# Point mutations in a minibinder against a YfbM family protein

The N-terminal methionine of the target, a YfbM family protein from Sphingomonadales, sits in a loop, and both helices of a 63-residue minibinder gather around it. Every structure described here, like every reported rise, fall or lack of change in binding, is a computed estimate rather than a measurement.

Target sequence: MGIAYCLIRTSPENVEVLRNRPKALAEFIFQEDGVYEEPAQGFLSRLFGRAPKVDTGPVPDRSDNDETDLDKAWHVIHYLLCGDTGRGEGPLALIGDDLHPIADLDLGLGKPNLISPDSVRAFAAAVSAMTIEQFLNRYVPDEMPLSEIYMGNVIERGDVDDIREYAVENFENLRQFAQEAASRGEAIITYYT

Starting binder sequence: MEKEYTPIELVMKMDDFEEKYGVKSILDTKKERAQFKLSLADPKKLKYAQNQFLKKEKEYEKR

Backbone model:
């Protein structure tokens, strides 16, 4: 049972269609209806004959190609980019200090977060300027706070080369995905699963 | 007295447990894993899942 970090690139117009619409946002993320159920109306509302309010408005289409994930590598990547195990600052902070929910939707591991097109562009520019050698500057197991890093126990156990390669592969995917989103002026919706 | 896990803490501990003891998760698909994690938004389901996990973890520690 692991925690994956998922990213969906989409237009700012789609974000506004989804804003404050938890059922629509869930349908957009999971690409199917019925995953999220609206809160039931209270006892008094049913007693007085008030109908349930159900969001039936349109949900934007998206392709499977508009989504990627970093598998379980997200926290190692964040640390390598920012030098911090907590919420970071600046354009390289994969997990930023600013939480920007789109709707009141909790997927169990938190609410989906919005990365604005401007922040996507800044991140893409910063990671495009990095070599893999620079990305790996902080991958020094003896100096890393492994007890505070997701998958740090796997590194500590001696799987150093395997996790290094795993982090690089997922970082390359993230970089390409961010570059694509930036080139299109898109936002990114993130969520844990 | 008893620490209540956040959903993220619970899932991380379940992952560590599976890795430590070589136990394969019965949740094989992305959808099944997402539905389990979605259920943790309900505090009662989170508490139940935590209690079941701690019980299972304790059983393995006695082996």
């Amino acid at each position: 049972m692991g925690i994956a970090y998922c990213l969906i690139r989409t237009s700012p117009e789609n974000v506004e269609v989804l804003r404050n619409r938890p059922k629509a946002l869930a349908e957009f993320i999971f690409q199917e209806d019925g995953v999220y159920e609206e809160p039931a109306q209270g006892f008094l509302s049913r007693l007085f004959g008030r109908a349930p309010k159900v969001d039936t408005g349109p949900v934007p289409d998206r392709s499977d190609n508009d989504e990627t994930d970093l598998d379980k590598a997200w926290h190692v990547i964040h640390y390598l980019l920012c030098g911090d195990t907590g919420r970071g600052e600046g354009p390289l902070a994969l997990i930023g200090d600013d939480l920007h929910p789109i709707a009141d939707l909790d997927l169990g591991l938190g609410k989906p977060n919005l990365i604005s097109p401007d922040s996507v562009r800044a991140f893409a520019a910063a990671v495009s300027a990095m070599t893999i050698e620079q990305f790996l500057n902080r991958y020094v197991p003896d100096e890393m706070p492994l007890s505070e890093i997701y998958m740090g126990n796997v590194i500590e156990r001696g799987d150093v080369d395997d996790i290094r390669e795993y982090a690089v592969e997922n970082f390359e995917n993230l970089r390409q995905f961010a570059q694509e989103a930036a080139s299109r002026g898109e936002a990114i919706i993130t969520y844990y699963t | 007295m008893e620490k209540e896990y956040t959903p993220i803490e619970l899932v991380m501990k379940m992952d560590d447990f599976e890795e430590k003891y070589g136990v394969k998760s019965i949740l094989d698909t992305k959808k099944e894993r997402a539905q389990f994690k979605l259920s943790l938004a309900d505090p009662k389901k989170l508490k139940y899942a935590q209690n079941q996990f701690l019980k299972k973890e304790k059983e393995y520690e006695k082996r």

In the starting design, target Met1 touches binder Val11, Met14, Asp15 and Glu18 in helix 1, Leu27 in the loop, and Arg33, Phe36 and Lys37 in helix 2. Each mutant carries one mutation of the running best, initially the starting design, and is compared with it.

## Glu18 to Phe

Change Glu18 to Phe and the design ends up a weaker binder in the prediction. In helix 1, the glutamate lies against target Met1 and hydrogen-bonds to its backbone. Phenylalanine cannot form that side-chain bond, which may explain the loss, but its placement is too uncertain to describe new contacts. Glu18 stays.

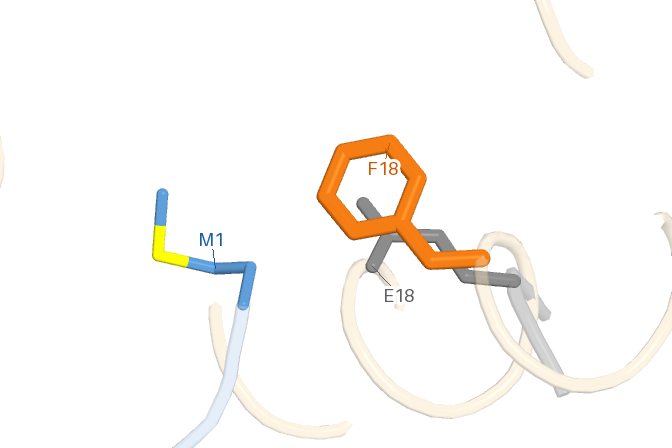
Glu18 to Phe beside target Met1, with the old side chain in gray, the new one in orange and the target in blue. Dashes in these pictures mark polar contacts in a single prediction; the text counts only contacts that most of the models share.

## Glu18 to Asp

Glu18 to Asp is predicted to be binding-neutral. The shorter acid keeps the hydrogen bond to the backbone of target Met1, although both it and binder Met14 stop packing against that residue. Together with the phenylalanine result, this suggests that the hydrogen bond matters more here than the packing. The running best is unchanged.

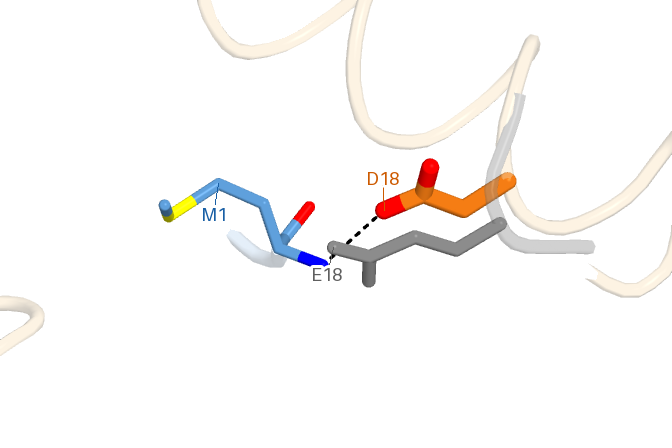
Glu18 to Asp, shown with target Met1.

## Ile8 to Leu

In silico, Ile8 to Leu should not alter affinity for the target. This helix 1 side chain leaves target Leu109 for Ile3, Trp74 and Tyr192, while binder Pro7 and Val11 pick up Leu109. Other contacts lapse, including the hydrogen bond from binder Lys37 to the backbone of target Thr193. Gains and losses plausibly cancel, and the mutation is not carried forward.

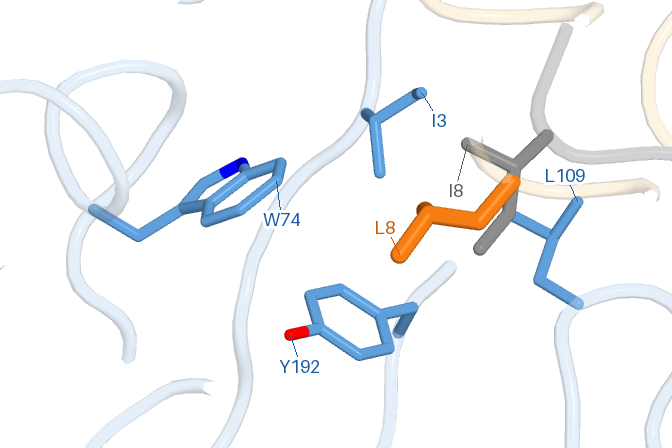
Ile8 to Leu among target Ile3, Trp74, Leu109 and Tyr192.

## Asp15 to Thr

Mutate Asp15 to Thr and the expected result is a weaker binder. From helix 1, the aspartate contacts target Met1 and Gly2, forms a salt bridge with Lys72 and hydrogen-bonds to Tyr150. Threonine cannot be placed reliably, but it has no charge to pair with the lysine, a likely reason for the decline. Asp15 is retained.

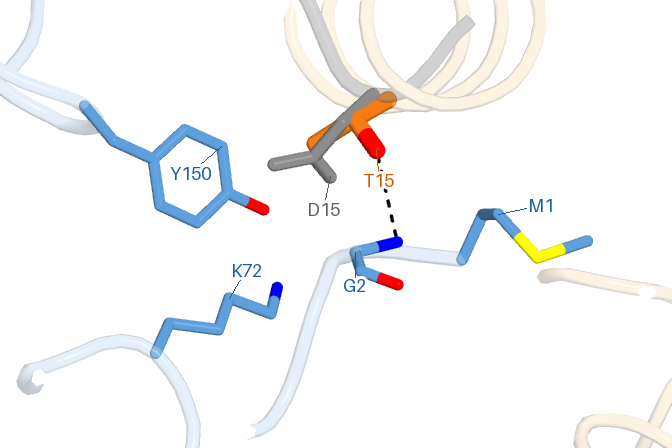
Asp15 to Thr, with target Met1, Gly2, Lys72 and Tyr150.

## Ala34 to Arg

Ala34 to Arg is a large gain for predicted binding. The small alanine in helix 2 only grazes target Phe30 and Thr193, whereas arginine lies against Phe30 and forms a salt bridge with Glu32. Its length and positive tip appear well matched to an aromatic ring beside an acid. Binder Pro7 also gains contact with target Leu109, and binder Leu40 with target Gly108. This mutant becomes the running best.

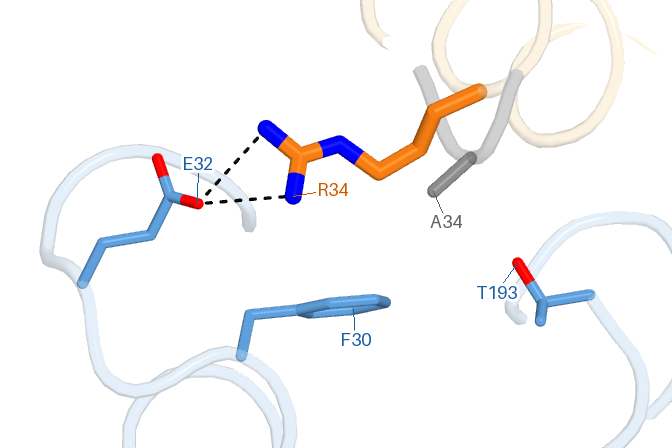
Ala34 to Arg near target Phe30, Glu32 and Thr193.

## Asp15 to Trp

By computation, Asp15 to Trp should lower affinity for the target. The bulky ring spreads over target Met1, Gly2, Lys72, Tyr150, Met151 and Val154, but the salt bridge to Lys72 and the hydrogen bond to Tyr150 disappear. Binder Pro7, Ile8 and Leu40 also lose some packing. As with threonine, the missing carboxylate is the probable cause, and broader contact does not seem to replace it. The mutation is dropped.

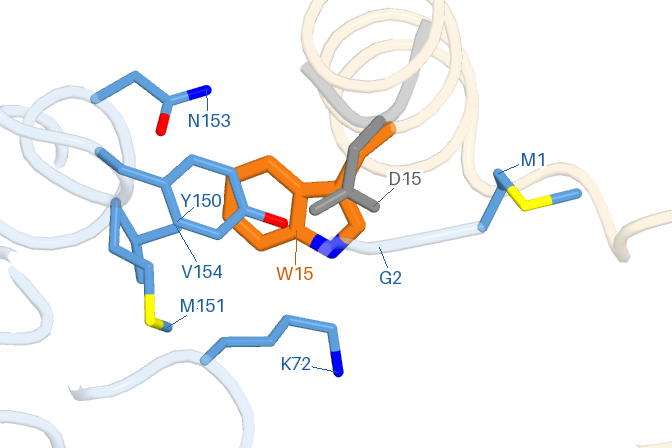
Asp15 to Trp, with target residues including Met1, Lys72, Tyr150, Met151 and Val154.

## Arg33 to Asn

Switch Arg33 to Asn and the mutant is predicted to bind much like the running best. Arginine in helix 2 rests on target Met1, which the shorter asparagine hardly reaches. This particular contact with the methionine therefore seems to contribute little. Arg33 remains.

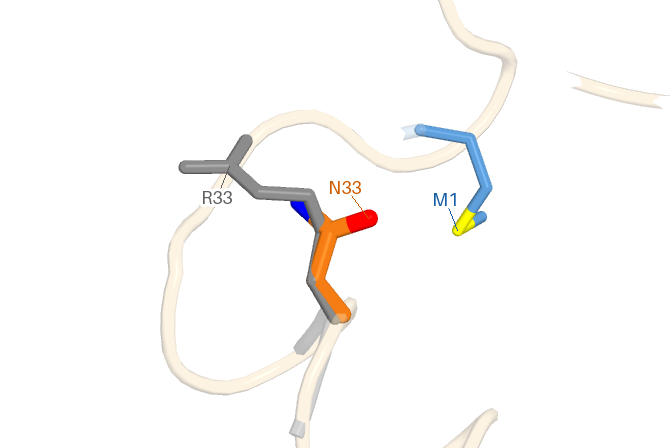
Arg33 to Asn next to target Met1.

## Asp16 to Gly

Asp16 to Gly is neutral for modelled binding. In the running best, this helix 1 aspartate only brushes target Asn153, and glycine does the same, so there is apparently little to lose. Binder Met12 gives up its packing against target Ile3 and Trp74 at no evident cost. The aspartate is kept.

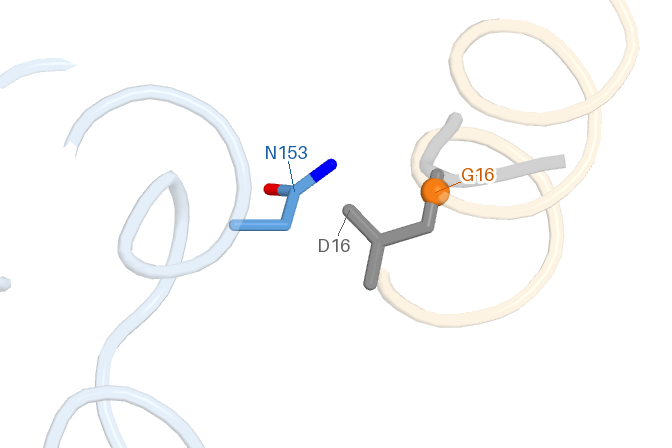
Asp16 to Gly, shown with target Asn153.

## Arg34 to Glu

In silico, Arg34 to Glu should reduce affinity for the target. The packing against target Phe30 and the salt bridge with Glu32 both vanish, leaving a marginal contact with Thr193, and binder Met12 loses target Trp74. An acid cannot pair with target Glu32, so the result supports the inference that this position benefits from reach and positive charge. Arg34 stays.

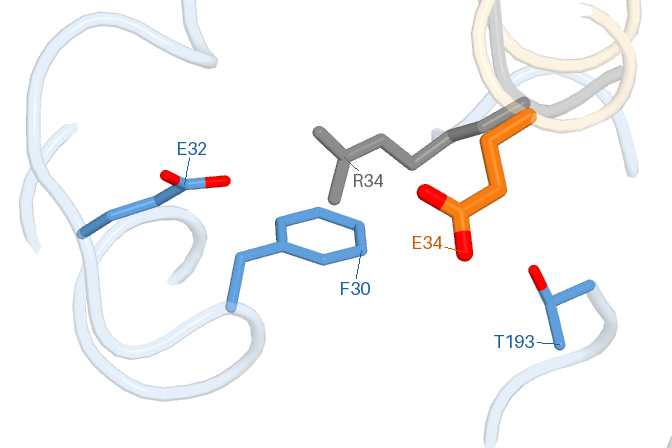
Arg34 to Glu near target Phe30, Glu32 and Thr193.

## Met14 to Lys

Change Met14 to Lys and the design is modelled as a weaker binder. The helix 1 methionine packs against target Met1, whereas lysine scarcely meets it, and binder Pro7 also loses target Gly108. The Met14 contact lapses without penalty in the Asp18 and Leu8 mutants, so its loss alone is an incomplete explanation. A positive charge may also be unwelcome here. Met14 is retained.

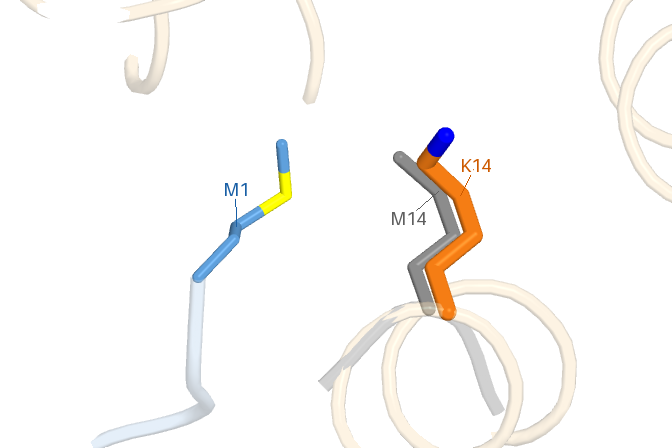
Met14 to Lys beside target Met1.

## Glu19 to Asp

Glu19 to Asp is a computed gain for binding. The shorter acid in helix 1 no longer packs against target Arg157 but preserves the salt bridge to it. Meanwhile, binder Asp16 gains its own salt bridge to that arginine and packs against target Asn153. The benefit may come from this local rearrangement. The mutant, which also carries Arg34, becomes the running best.

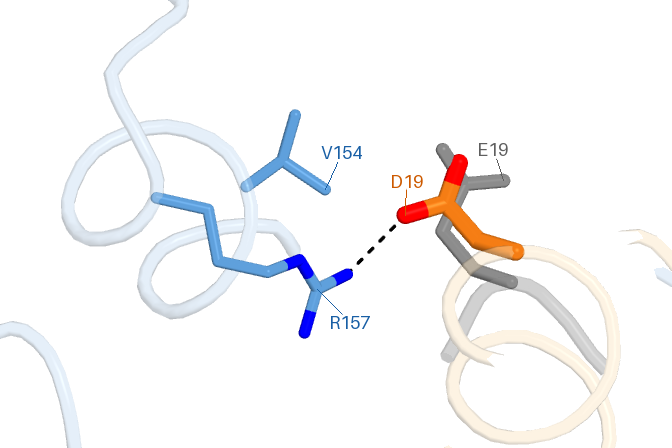
Glu19 to Asp, with target Val154 and Arg157.

## Pro7 to Asp

According to the prediction, Pro7 to Asp should sharply lower affinity for the target. The helix 1 proline sits against target Gly108 and Leu109. Aspartate keeps those contacts but brings a negative charge close to target Asp106, making repulsion the likeliest explanation. Pro7 remains.

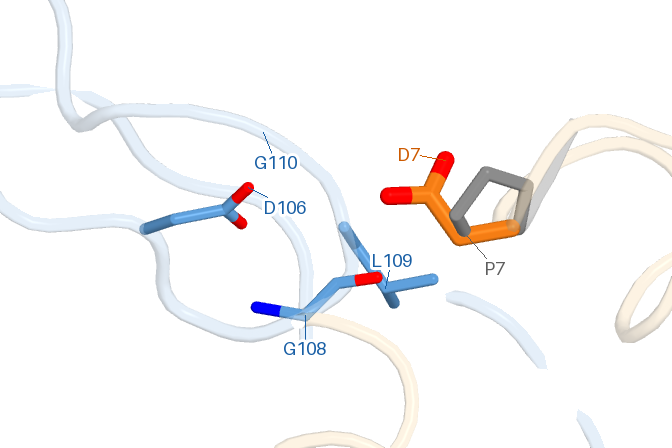
Pro7 to Asp alongside target Asp106, Gly108, Leu109 and Gly110.

## Ile8 to Met

Mutate Ile8 to Met and the predicted result is a stronger binder. In the running best, isoleucine touches target Ile3, Leu109 and Tyr192, and methionine keeps all of these while adding Trp74. Leucine, tried in an earlier background, reaches Trp74 but lets go of Leu109. A longer, unbranched chain seems able to span the whole hydrophobic patch. Met8 joins Arg34 and Asp19 in the running best.

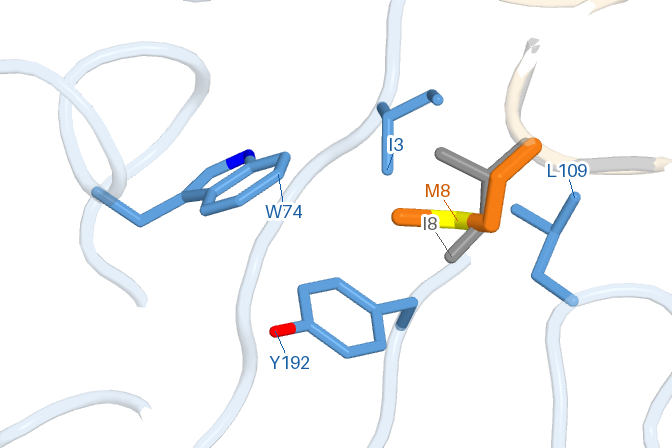
Ile8 to Met among target Ile3, Trp74, Leu109 and Tyr192.

## Gly22 to Lys

Gly22 to Lys is expected to be binding-neutral. The position lies in the binder's loop, where neither residue makes lasting contact with the target, so the added charge presumably has no partner. Gly22 is kept.

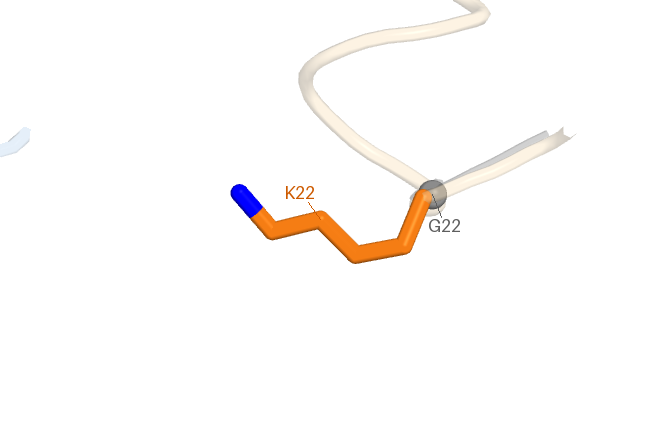
Gly22 to Lys, with no target residue near enough to be drawn.

## Asp19 to Ile

In silico, Asp19 to Ile should leave affinity about the same. Isoleucine trades the salt bridge with target Arg157 for packing against Val154, and binder Asp15 gains packing against target Tyr150. Nonpolar contact may offset the lost charge pair. Since glutamate forms the bridge yet ranks below aspartate, that bridge alone does not explain the preferences here. Asp19 stays.

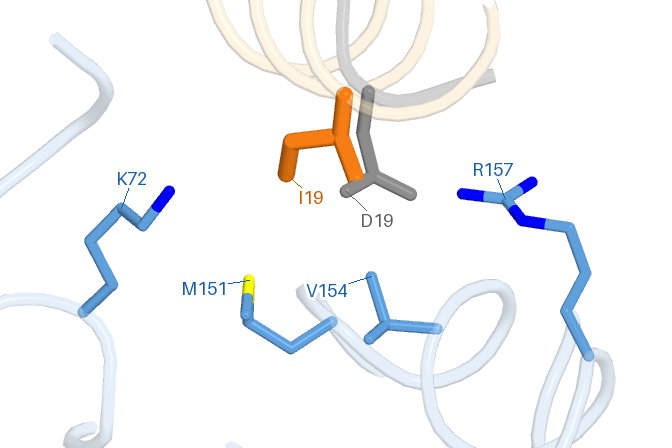
Asp19 to Ile, with target Lys72, Met151, Val154 and Arg157.

## Ile8 to Met, Glu19 to Asp and Ala34 to Arg together

The best design overall carries these three mutations. It ranks far above the starting design in predicted binding, with Ala34 to Arg providing the largest step, and its interface is modelled with confidence.

Final binder sequence: MEKEYTPMELVMKMDDFEDKYGVKSILDTKKERRQFKLSLADPKKLKYAQNQFLKKEKEYEKR

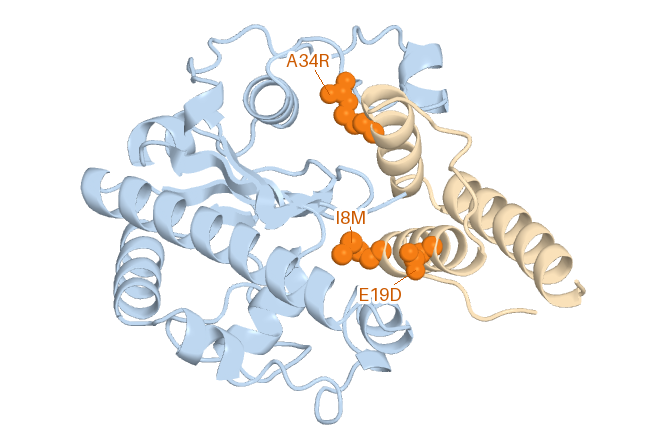
The final complex, with the target in pale blue, the binder in pale orange and the side chains that differ from the start as orange spheres.

Against this target, the predictions favor a binder that surrounds target Met1 and meets the nearby polar groups with acids. Aspartate at binder position 15 engages target Lys72 and Tyr150, while either acid at position 18 hydrogen-bonds to the target's Met1 backbone. They also favor methionine at binder position 14 beside target Met1, and at position 8 across target Ile3, Trp74, Leu109 and Tyr192. In helix 2, arginine at position 34 suits target Phe30 and Glu32. Binder position 19 accepts a short acid or isoleucine, and positions 16, 22 and 33 tolerate the mutations tried.

The predictions disfavor replacing the acids at binder positions 15 and 18 with the uncharged residues tried, or placing lysine at position 14. They also argue against acids that face the target's own: at position 34 near target Glu32 and, most strongly, at position 7 beside target Asp106.